Student: The target is a DRTGG domain-containing protein from Desulfoluna: MKLADIVNVLDAKLLAGEQHLDREFEICRGSDLMSDILAYFADGGVVLTGLPTLQAVRTAAVSGVGGLVFVRGKQPSGDVVALARKEEIPLMMTSLSMFVACGRLYSSGMAGHNGER

The starting antibody Fv, numbered sequentially along each chain, is: VH: DVQLQESGPSLVKPSQTLSLTCSVTGDSSTIVYWSWIRKFPGNRLEYMGYVDIAGKKFYNPSLKSRISITRDTSKNQYYLDLNSVTTEDTATYYCANDIGRYWGQGTLVTVSA VL: DIVLTQSPATLSVTPGNSVSLSCRASQSVRFSLHWYQQKSHESPRLLIKFANIRMSGIPSRFSGSGSGTDFTLSINSVETEDFGMYFCQQSYSKHVTFGGGTKLEIK

Co-folded model of the target and the binder:
Amino acid sequence: MKLADIVNVLDAKLLAGEQHLDREFEICRGSDLMSDILAYFADGGVVLTGLPTLQAVRTAAVSGVGGLVFVRGKQPSGDVVALARKEEIPLMMTSLSMFVACGRLYSSGMAGHNGER
Amino acid sequence: DVQLQESGPSLVKPSQTLSLTCSVTGDSSTIVYWSWIRKFPGNRLEYMGYVDIAGKKFYNPSLKSRISITRDTSKNQYYLDLNSVTTEDTATYYCANDIGRYWGQGTLVTVSA
Amino acid sequence: DIVLTQSPATLSVTPGNSVSLSCRASQSVRFSLHWYQQKSHESPRLLIKFANIRMSGIPSRFSGSGSGTDFTLSINSVETEDFGMYFCQQSYSKHVTFGGGTKLEIK
């Protein structure tokens, strides 16, 4: 799925990464556990989290996360957005819950780790 | 919620430029594409093109270099210019956002001598 | 160009019955297939996005299914306000295209 399609599927607000609307993603994961992001997300996929924090963005940058979604309408502070821009990580927010957001992406053809369906 | 409203002429002469404005009101914070779509007599829909939030553009190849789509973010408006029109450009013109989540009411443009 | 072929062109139904509308793509569009309703003198209304995601405010009697090249819009227990034109649209390509439409009319 293109970044633009993910934004549309999730009814999301794109906060950073507007120059990357054509970037393609196949892998998606949801986790609020930073150790999961650090250890298992080095595939350039999309990560959904309820933690709109600097640490979430820093962890995404170190792990090679290709796109970051903040769920449940969690508005990040301006410094979180600024860091995502600096690290070239597309960042969006959605009012959807984790389950609904992941469900929509799964139903639109995205897969879990290693292409798991 | 987002509201879209087309404005511009309803009658244009052949060889002239058709110029339309779309005014966007409401919360547009989720919009990443600003598009124009037209409906010909006989219920055929044609996607004309877009400008995206980064300023990148796509134009339908059938319209070639006749089309220009531009945005003025300070006025919450975006525009269609279609050059060198013929009677075959007679259609109802819609502004729309993204995949067509939001549509204007449409404006009928007749191209006639 | 990706050609979308809708069938049937016209579908006559008695209110209360269920119907299925078909959209076939000339090549895979994966899940990037969307369904619209357009009634006389109205703008198109997005019903279903990305094959199966029903838009907010759309009645649950509308559902979408399919992927790749074959897609279906289902309407369970058709109501009188459902009559009108139905279009499919693909957005897999930047060159977005629409189907020719199916007219849903009262029997």
């Amino acid at each position: 799925m293109k970044l633009a399609d993910i934004v549309n599927v999730l009814d999301a607000k794109l906060l950073a990464g507007e120059q990357h609307l054509d970037r393609e993603f196949e892998i998606c994961r949801g986790s609020d556990l930073m150790s999961d992001i650090l250890a298992y997300f080095a595939d350039g996929g999309v990560v959904l989290t309820g933690l709109p924090t600097l640490q979430a963005v820093r962890t995404a940058a170190v792990s090679g996360v290709g796109g970051l979604v903040f769920v449940r309408g969690k508005q990040p502070s301006g410094d979180v957005v600024a860091l995502a821009r600096k690290e070239e990580i597309p960042l969006m927010m959605t009012s959807l819950s984790m389950f609904v957001a992941c469900g929509r992406l799964y139903s639109s053809g995205m897969a879990g780790h290693n292409g798991e369906r | 919620d987002v509201q879209l409203q087309e404005s511009g002429p309803s009658l244009v002469k052949p060889s002239q430029t058709l110029s339309l404005t779309c005014s966007v009101t409401g919360d547009s914070s989720t919009i990443v594409y600003w598009s124009w779509i037209r409906k010909f007599p006989g219920n055929r829909l044609e996607y004309m093109g877009y400008v995206d939030i980064a300023g990148k553009k796509f134009y339908n190849p059938s319209l070639k270099s006749r089309i220009s789509i531009t945005r003025d973010t300070s006025k919450n408006q975006y525009y269609l210019d279609l050059n060198s029109v013929t009677t075959e450009d007679t259609a109802t013109y819609y502004c729309a956002n993204d995949i067509g989540r939001y549509w204007g009411q449409g404006t009928l443009v007749t191209v006639s001598a | 160009d990706i050609v979308l072929t809708q069938s049937p062109a016209t579908l006559s139904v008695t209110p209360g019955n269920s119907v299925s509308l078909s959209c076939r793509a000339s090549q895979s569009v994966r899940f990037s297939l969307h369904w619209y309703q357009q009634k006389s003198h109205e703008s198109p209304r997005l019903l279903i996005k990305f094959a199966n995601i029903r838009m907010s405010g759309i009645p649950s009697r509308f559902s979408g299914s399919g992927s790749g090249t074959d897609f279906t819009l289902s309407i369970n227990s058709v109501e009188t306000e459902d009559f009108g034109m139905y279009f499919c649209q693909q957005s897999y390509s930047k060159h977005v295209t629409f189907g020719g439409g199916t007219k849903l009319e009262i029997k």

All structures and binding effects here are computed estimates, untested by experiment.

Should I prioritize H:p.Ile53His/L:p.Ile53Asp?

Tutor: No, predicted binding falls sharply. In the starting design, H:Ile53 rests against target Glu18, and L:Ile53 against target Val9 and Arg104. The variant has no reliable pose. Aspartate may be a poor neighbour for valine, but either swap could be responsible.

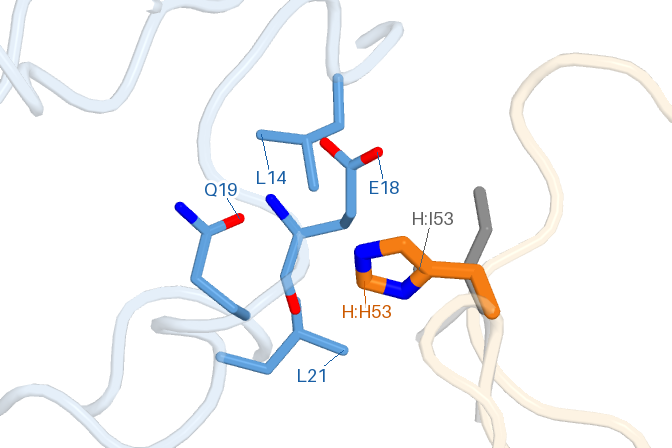
H:p.Ile53His on the earlier pose near target Leu14, Glu18, Gln19 and Leu21, with the old side chain gray, the new orange and the target blue. Dashes in these pictures mark polar contacts in a single prediction; the text follows the consensus of the predictions, so the two can differ.

Student: How do you rate L:p.Asn52His?

Tutor: Very harmful, by prediction. L:Asn52 hydrogen-bonds to the backbone of target Ser107, whereas histidine only leans on that residue. The ring probably cannot reproduce the amide's bonding geometry.

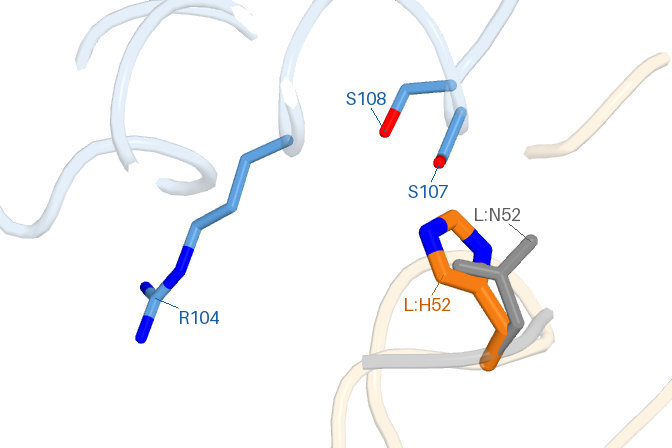
L:p.Asn52His beside target Arg104, Ser107 and Ser108.

Student: Is H:p.Tyr33Phe a stronger binder?

Tutor: No, it is predicted to be far weaker. H:Tyr33 sits against target Ala4, but the variant docks differently, with phenylalanine at target Leu38 and Val62. Only a hydroxyl is removed, and the original contact doesn't explain why it matters so much.

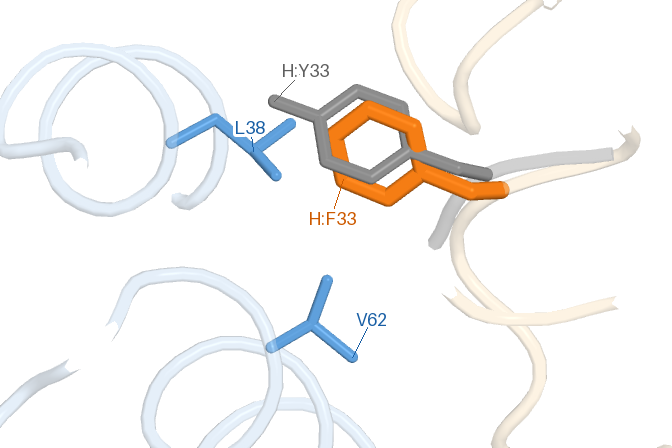
H:p.Tyr33Phe near target Leu38 and Val62, with the old binder laid onto the new pose.

Student: Characterise the outcome of H:p.Arg101Thr.

Tutor: Severely impaired binding is predicted. H:Arg101, in CDR-H3, forms a salt bridge with target Asp11. Threonine has neither the charge nor the reach, which likely explains why no dependable pose emerges.

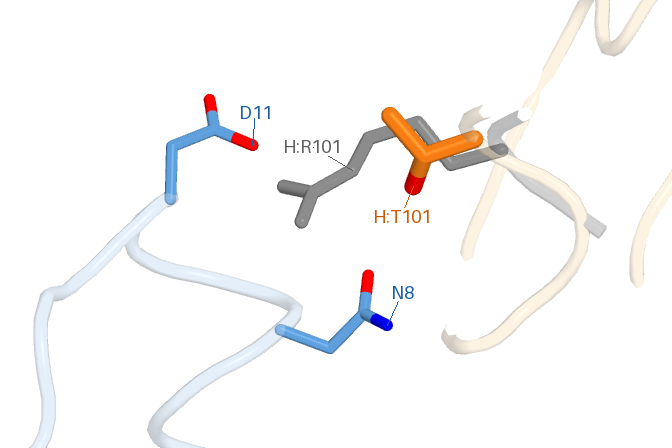
H:p.Arg101Thr on the earlier pose, near target Asn8 and Asp11.

Student: Does L:p.Tyr92Phe/L:p.His95Asn deserve priority?

Tutor: Yes, predicted binding rises, and this becomes the working design. In CDR-L3, L:92 grazes target Lys2 with either ring, and L:95 makes no lasting target contact before or after. The contacts don't explain the gain or single out either swap.

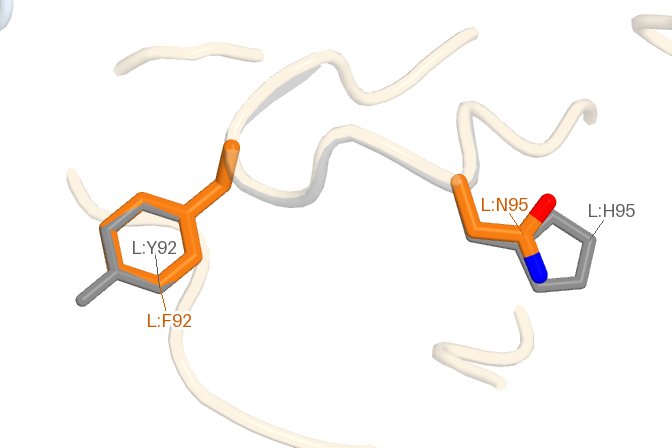
L:p.Tyr92Phe/L:p.His95Asn, with no target residue close enough to draw.

Student: Rate L:p.Lys49Tyr/L:p.Phe50Arg.

Tutor: Most likely very harmful; the model finds no convincing pose. The framework residue L:Lys49 hydrogen-bonds to target Asn8 and pairs with target Asp11, though it lies near the like-charged target Arg104. L:Phe50 covers target Asp5, Asn8 and Val9. Losing both a salt bridge and that cover plausibly outweighs any relief from repulsion.

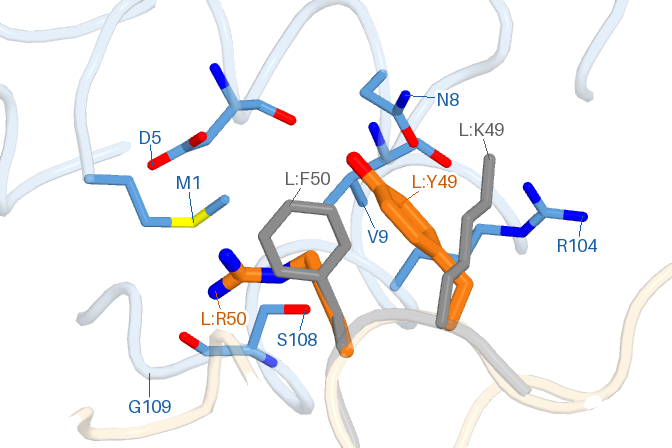
L:p.Lys49Tyr/L:p.Phe50Arg on the earlier pose, among target Met1, Asp5, Asn8, Val9, Arg104, Ser108 and Gly109.

Student: Does L:p.Phe31Leu/L:p.Phe50Lys bind more strongly?

Tutor: No, it is expected to be much weaker, with no settled pose. L:Phe31 lies along target Ser107, Ser108 and Gly109, and L:Phe50 on the helix bearing target Asn8. Two broad rings go at once, and any attraction between lysine and target Asp5 apparently cannot compensate.

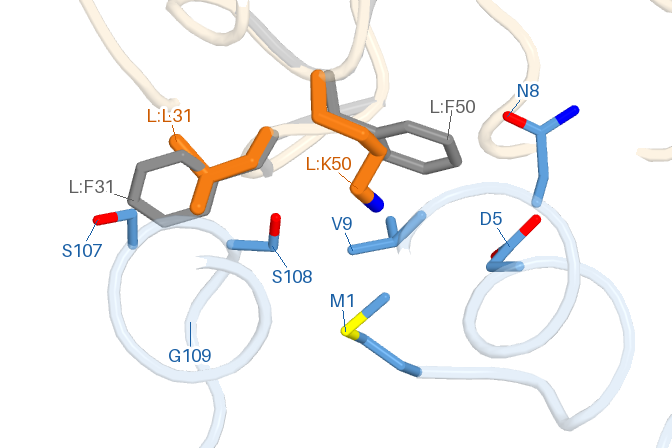
L:p.Phe31Leu/L:p.Phe50Lys on the earlier pose, near target Met1, Asp5, Asn8, Val9 and Ser107 to Gly109.

Student: What is the outcome of H:p.Val32Ile/L:p.Phe31Asn?

Tutor: Greatly impaired binding, as modelled, and no trustworthy pose. H:Val32 nestles against target Leu14 and Leu21. Isoleucine keeps its hydrophobic character, while asparagine replaces the L:31 ring with a small polar group. That seems the harsher swap, but this pair cannot separate them.

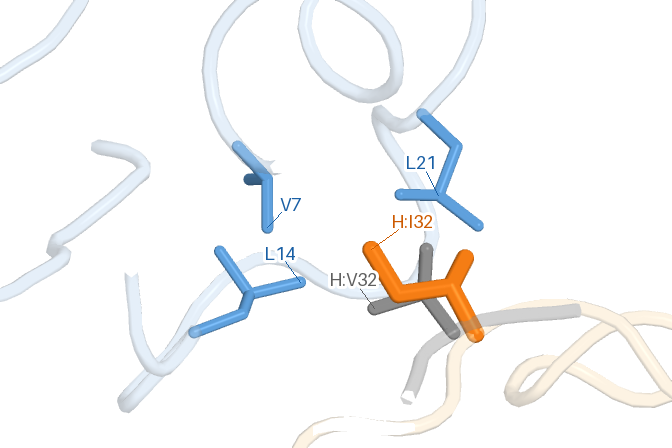
H:p.Val32Ile near target Val7, Leu14 and Leu21.

Student: Should I put H:p.Arg101Thr/L:p.Phe31Ala high on my list?

Tutor: No, computed binding drops steeply, and the pose is unresolved. The variant gives up the arginine's bridge to target Asp11 and the ring over target Ser107 to Gly109. The threonine swap was already damaging alone, so we learn little about alanine.

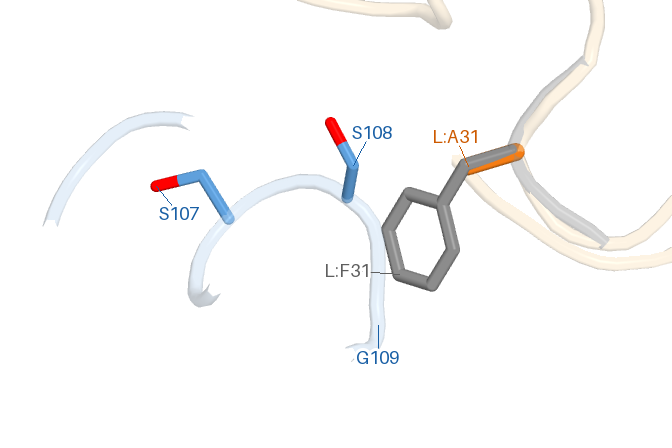
L:p.Phe31Ala on the earlier pose, beside target Ser107, Ser108 and Gly109.

Student: How would you rate L:p.Phe50Ser/L:p.Phe92Tyr?

Tutor: Strongly harmful, the prediction says. The binder docks differently: serine makes no stable contact in place of the ring's three partners, and L:92 brushes target Ala42 instead of Lys2. The starting design held its pose with L:Tyr92, so suspicion falls mainly on serine.

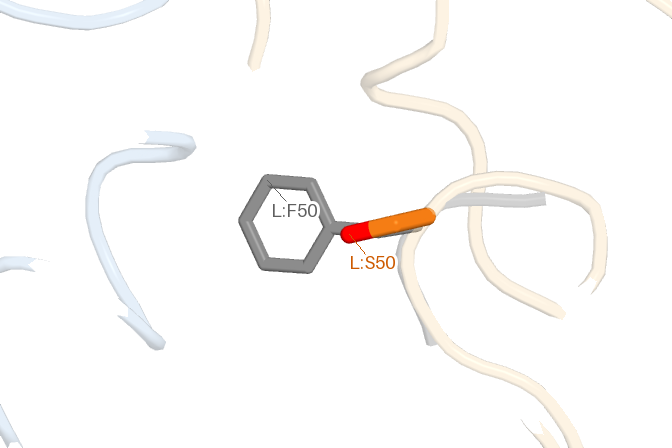
L:p.Phe50Ser with the old binder laid onto the new pose, and no target residue close enough to draw.

Student: Is H:p.Ile53Val/L:p.Phe50Ile any stronger?

Tutor: No, it is modelled as far weaker and lacks a credible pose. Valine shortens the side chain against target Glu18, and isoleucine replaces the flat ring over target Asp5, Asn8 and Val9. Both remain hydrophobic, so size and shape probably matter at one site or both.

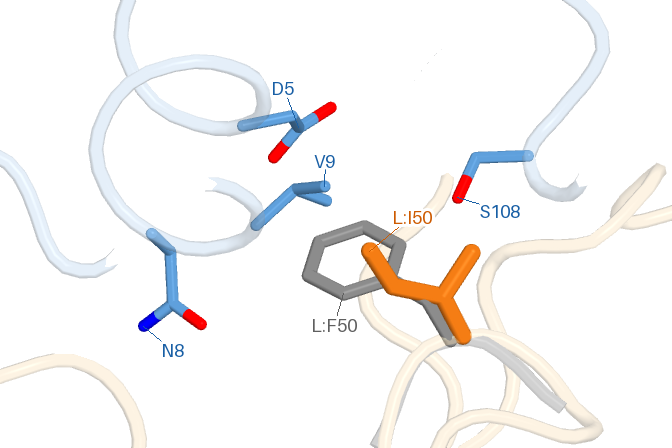
L:p.Phe50Ile on the earlier pose, near target Asp5, Asn8, Val9 and Ser108.

Student: Characterise H:p.Asp98Ile/L:p.Phe50Gly.

Tutor: Predicted binding is badly impaired. H:Asp98 skimmed target Asn8, and neither new residue holds a target contact. L:Arg30 gains a salt bridge to target Glu24, and L:Phe92 a backbone hydrogen bond to target Lys2. However, H:Arg101 loses target Asp11, L:Phe31 loses target Ser107, and L:Lys49 loses a hydrogen bond to target Asn8. Removing the ring may unsettle its surroundings.

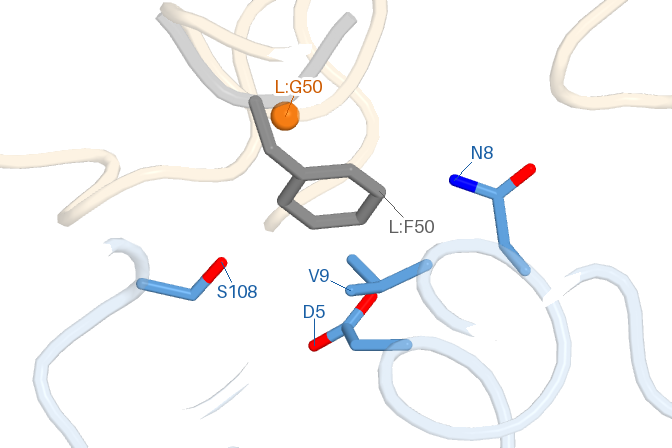
L:p.Phe50Gly near target Asp5, Asn8, Val9 and Ser108.

Student: Would you prioritize L:p.Phe50Trp/L:p.Ile53Thr?

Tutor: No, expected binding falls a long way. Tryptophan still covers target Asp5 and Val9 and hydrogen-bonds to target Asn8, but L:Lys49 loses a bond to that residue. Threonine leaves target Val9 and scarcely reaches target Arg104. The bulkier ring, the lost hydrophobic contact or both could be the cause.

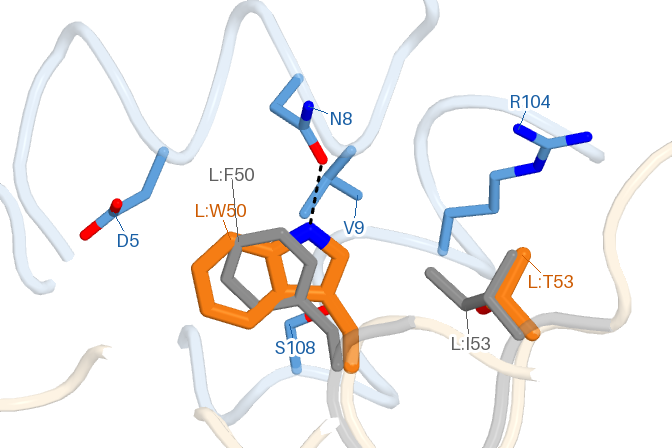
L:p.Phe50Trp/L:p.Ile53Thr among target Asp5, Asn8, Val9, Arg104 and Ser108.

Student: Rate H:p.Val32Ile/L:p.Ser32Asn.

Tutor: Beneficial, by prediction, and both swaps join the working design. H:Ile32 keeps target Leu14 and trades target Leu21 for Ala4 and Val7, while H:Tyr33 picks up that leucine. L:Ser32 hardly reached target Asp5, but the longer asparagine hydrogen-bonds to it. L:Arg30 also bridges to target Glu24, though L:Lys49 loses some contact with target Asn8.

Either swap could supply the gain. Since isoleucine is tolerated here, L:p.Phe31Asn looks the likelier culprit in their earlier pairing.

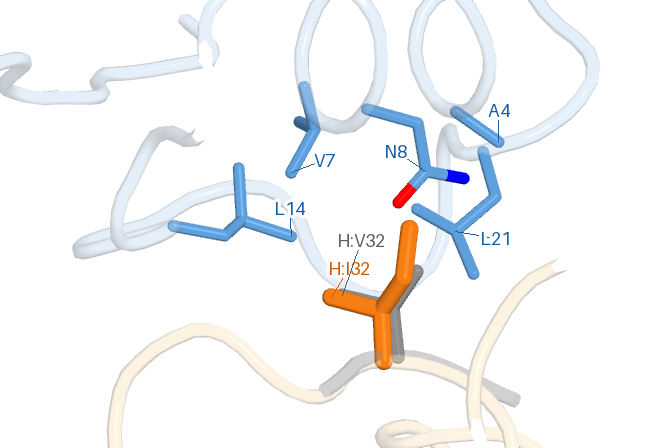
H:p.Val32Ile among target Ala4, Val7, Asn8, Leu14 and Leu21.

Student: Is L:p.Phe31Leu/L:p.Phe92Leu a stronger binder?

Tutor: No, it is predicted to be weaker. L:Phe31 now lies on target Ser108 and Gly109, and leucine keeps only the serine. L:92 still just grazes target Lys2. Reduced coverage at L:31 is a plausible cause, though it isn't isolated.

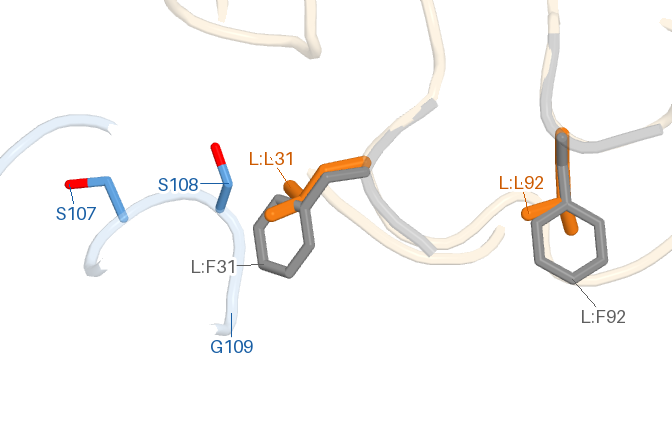
L:p.Phe31Leu/L:p.Phe92Leu, with target Ser107, Ser108 and Gly109.

Student: How does H:p.Ala54Gln/L:p.Ile53Gln turn out?

Tutor: Binding is heavily impaired in the model, with no reliable pose. H:Ala54 fits against target Glu18, where glutamine might be crowded. At L:53, a polar amide replaces the hydrocarbon against target Val9 and Arg104. Either mismatch could be enough.

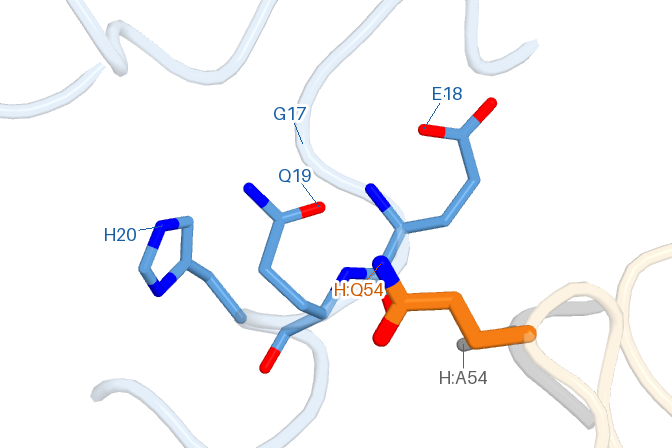
H:p.Ala54Gln on the earlier pose, beside target Gly17, Glu18, Gln19 and His20.

Student: Should I prioritize H:p.Ile99Pro?

Tutor: Yes, predicted binding rises, and proline enters the working design. H:Ile99 only brushed target Asn8, and proline has no steady contact, but neighbouring H:Asp98 gains a backbone hydrogen bond to that asparagine. Proline restricts backbone motion, so it may hold CDR-H3 in a suitable shape.

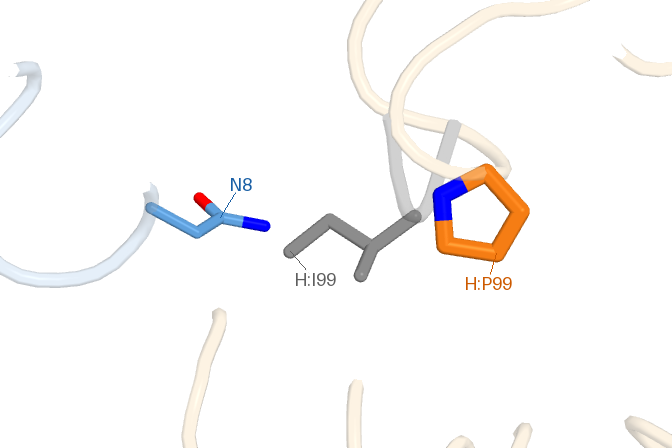
H:p.Ile99Pro near target Asn8.

Student: What is your rating of H:p.Ile32Pro/L:p.Ile53Val?

Tutor: Very harmful, according to the prediction. Proline keeps target Val7 but exchanges target Ala4 for Leu21, and H:Thr30 replaces H:Ser29 against target Lys13, suggesting that CDR-H1 shifts. Valine at L:53 keeps target Arg104 but loses Val9. Loop distortion and thinner packing may both contribute.

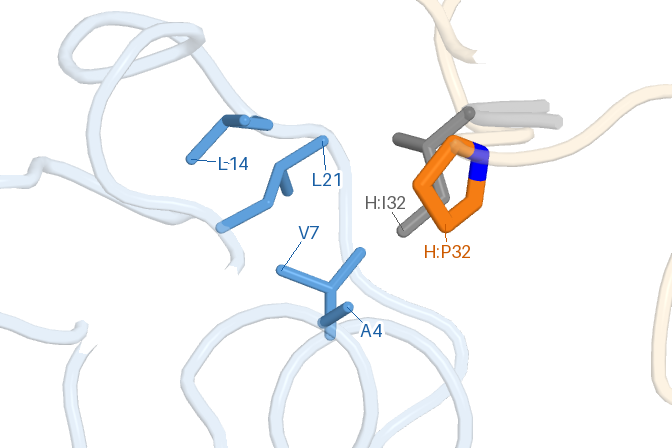
H:p.Ile32Pro near target Ala4, Val7, Leu14 and Leu21.

Student: Which design is best overall?

Tutor: The one carrying H:p.Val32Ile/H:p.Ile99Pro/L:p.Ser32Asn/L:p.Tyr92Phe/L:p.His95Asn. It is predicted to bind far better than the start, with a confidently modelled interface: VH: DVQLQESGPSLVKPSQTLSLTCSVTGDSSTIIYWSWIRKFPGNRLEYMGYVDIAGKKFYNPSLKSRISITRDTSKNQYYLDLNSVTTEDTATYYCANDPGRYWGQGTLVTVSA VL: DIVLTQSPATLSVTPGNSVSLSCRASQSVRFNLHWYQQKSHESPRLLIKFANIRMSGIPSRFSGSGSGTDFTLSINSVETEDFGMYFCQQSFSKNVTFGGGTKLEIK

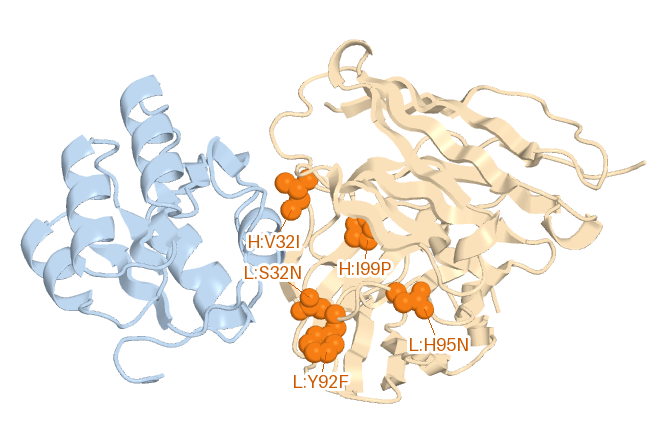
The final complex, target pale blue and binder pale orange, with side chains that differ from the start as orange spheres.

Student: What does this target want from a binder?

Tutor: The predictions favor close packing around the target helix from Ala4 to Val9, using H:Ile32, H:Tyr33, L:Phe50 and L:Ile53, with L:Phe31 covering target Ser108 and Gly109. Compact H:Ile53 and H:Ala54 sit against target Glu18.

They also favor positive side chains facing the target's acids: H:Arg101 and L:Lys49 at Asp11, L:Arg30 at Glu24 and L:Lys94 at Asp22. Hydrogen bonds come from L:Asn32 to target Asp5, L:Asn52 to the target Ser107 backbone, and the H:Asp98 backbone to target Asn8, apparently helped by H:Pro99.

Avoid removing the H:Tyr33 hydroxyl, the H:Arg101 charge or the L:Asn52 amide, since each swap alone sharply lowers predicted binding. Every variant replacing L:Phe31, L:Phe50 or either Ile53 also fares worse, though always alongside another swap, so the predictions favor keeping those residues with less certainty about each one.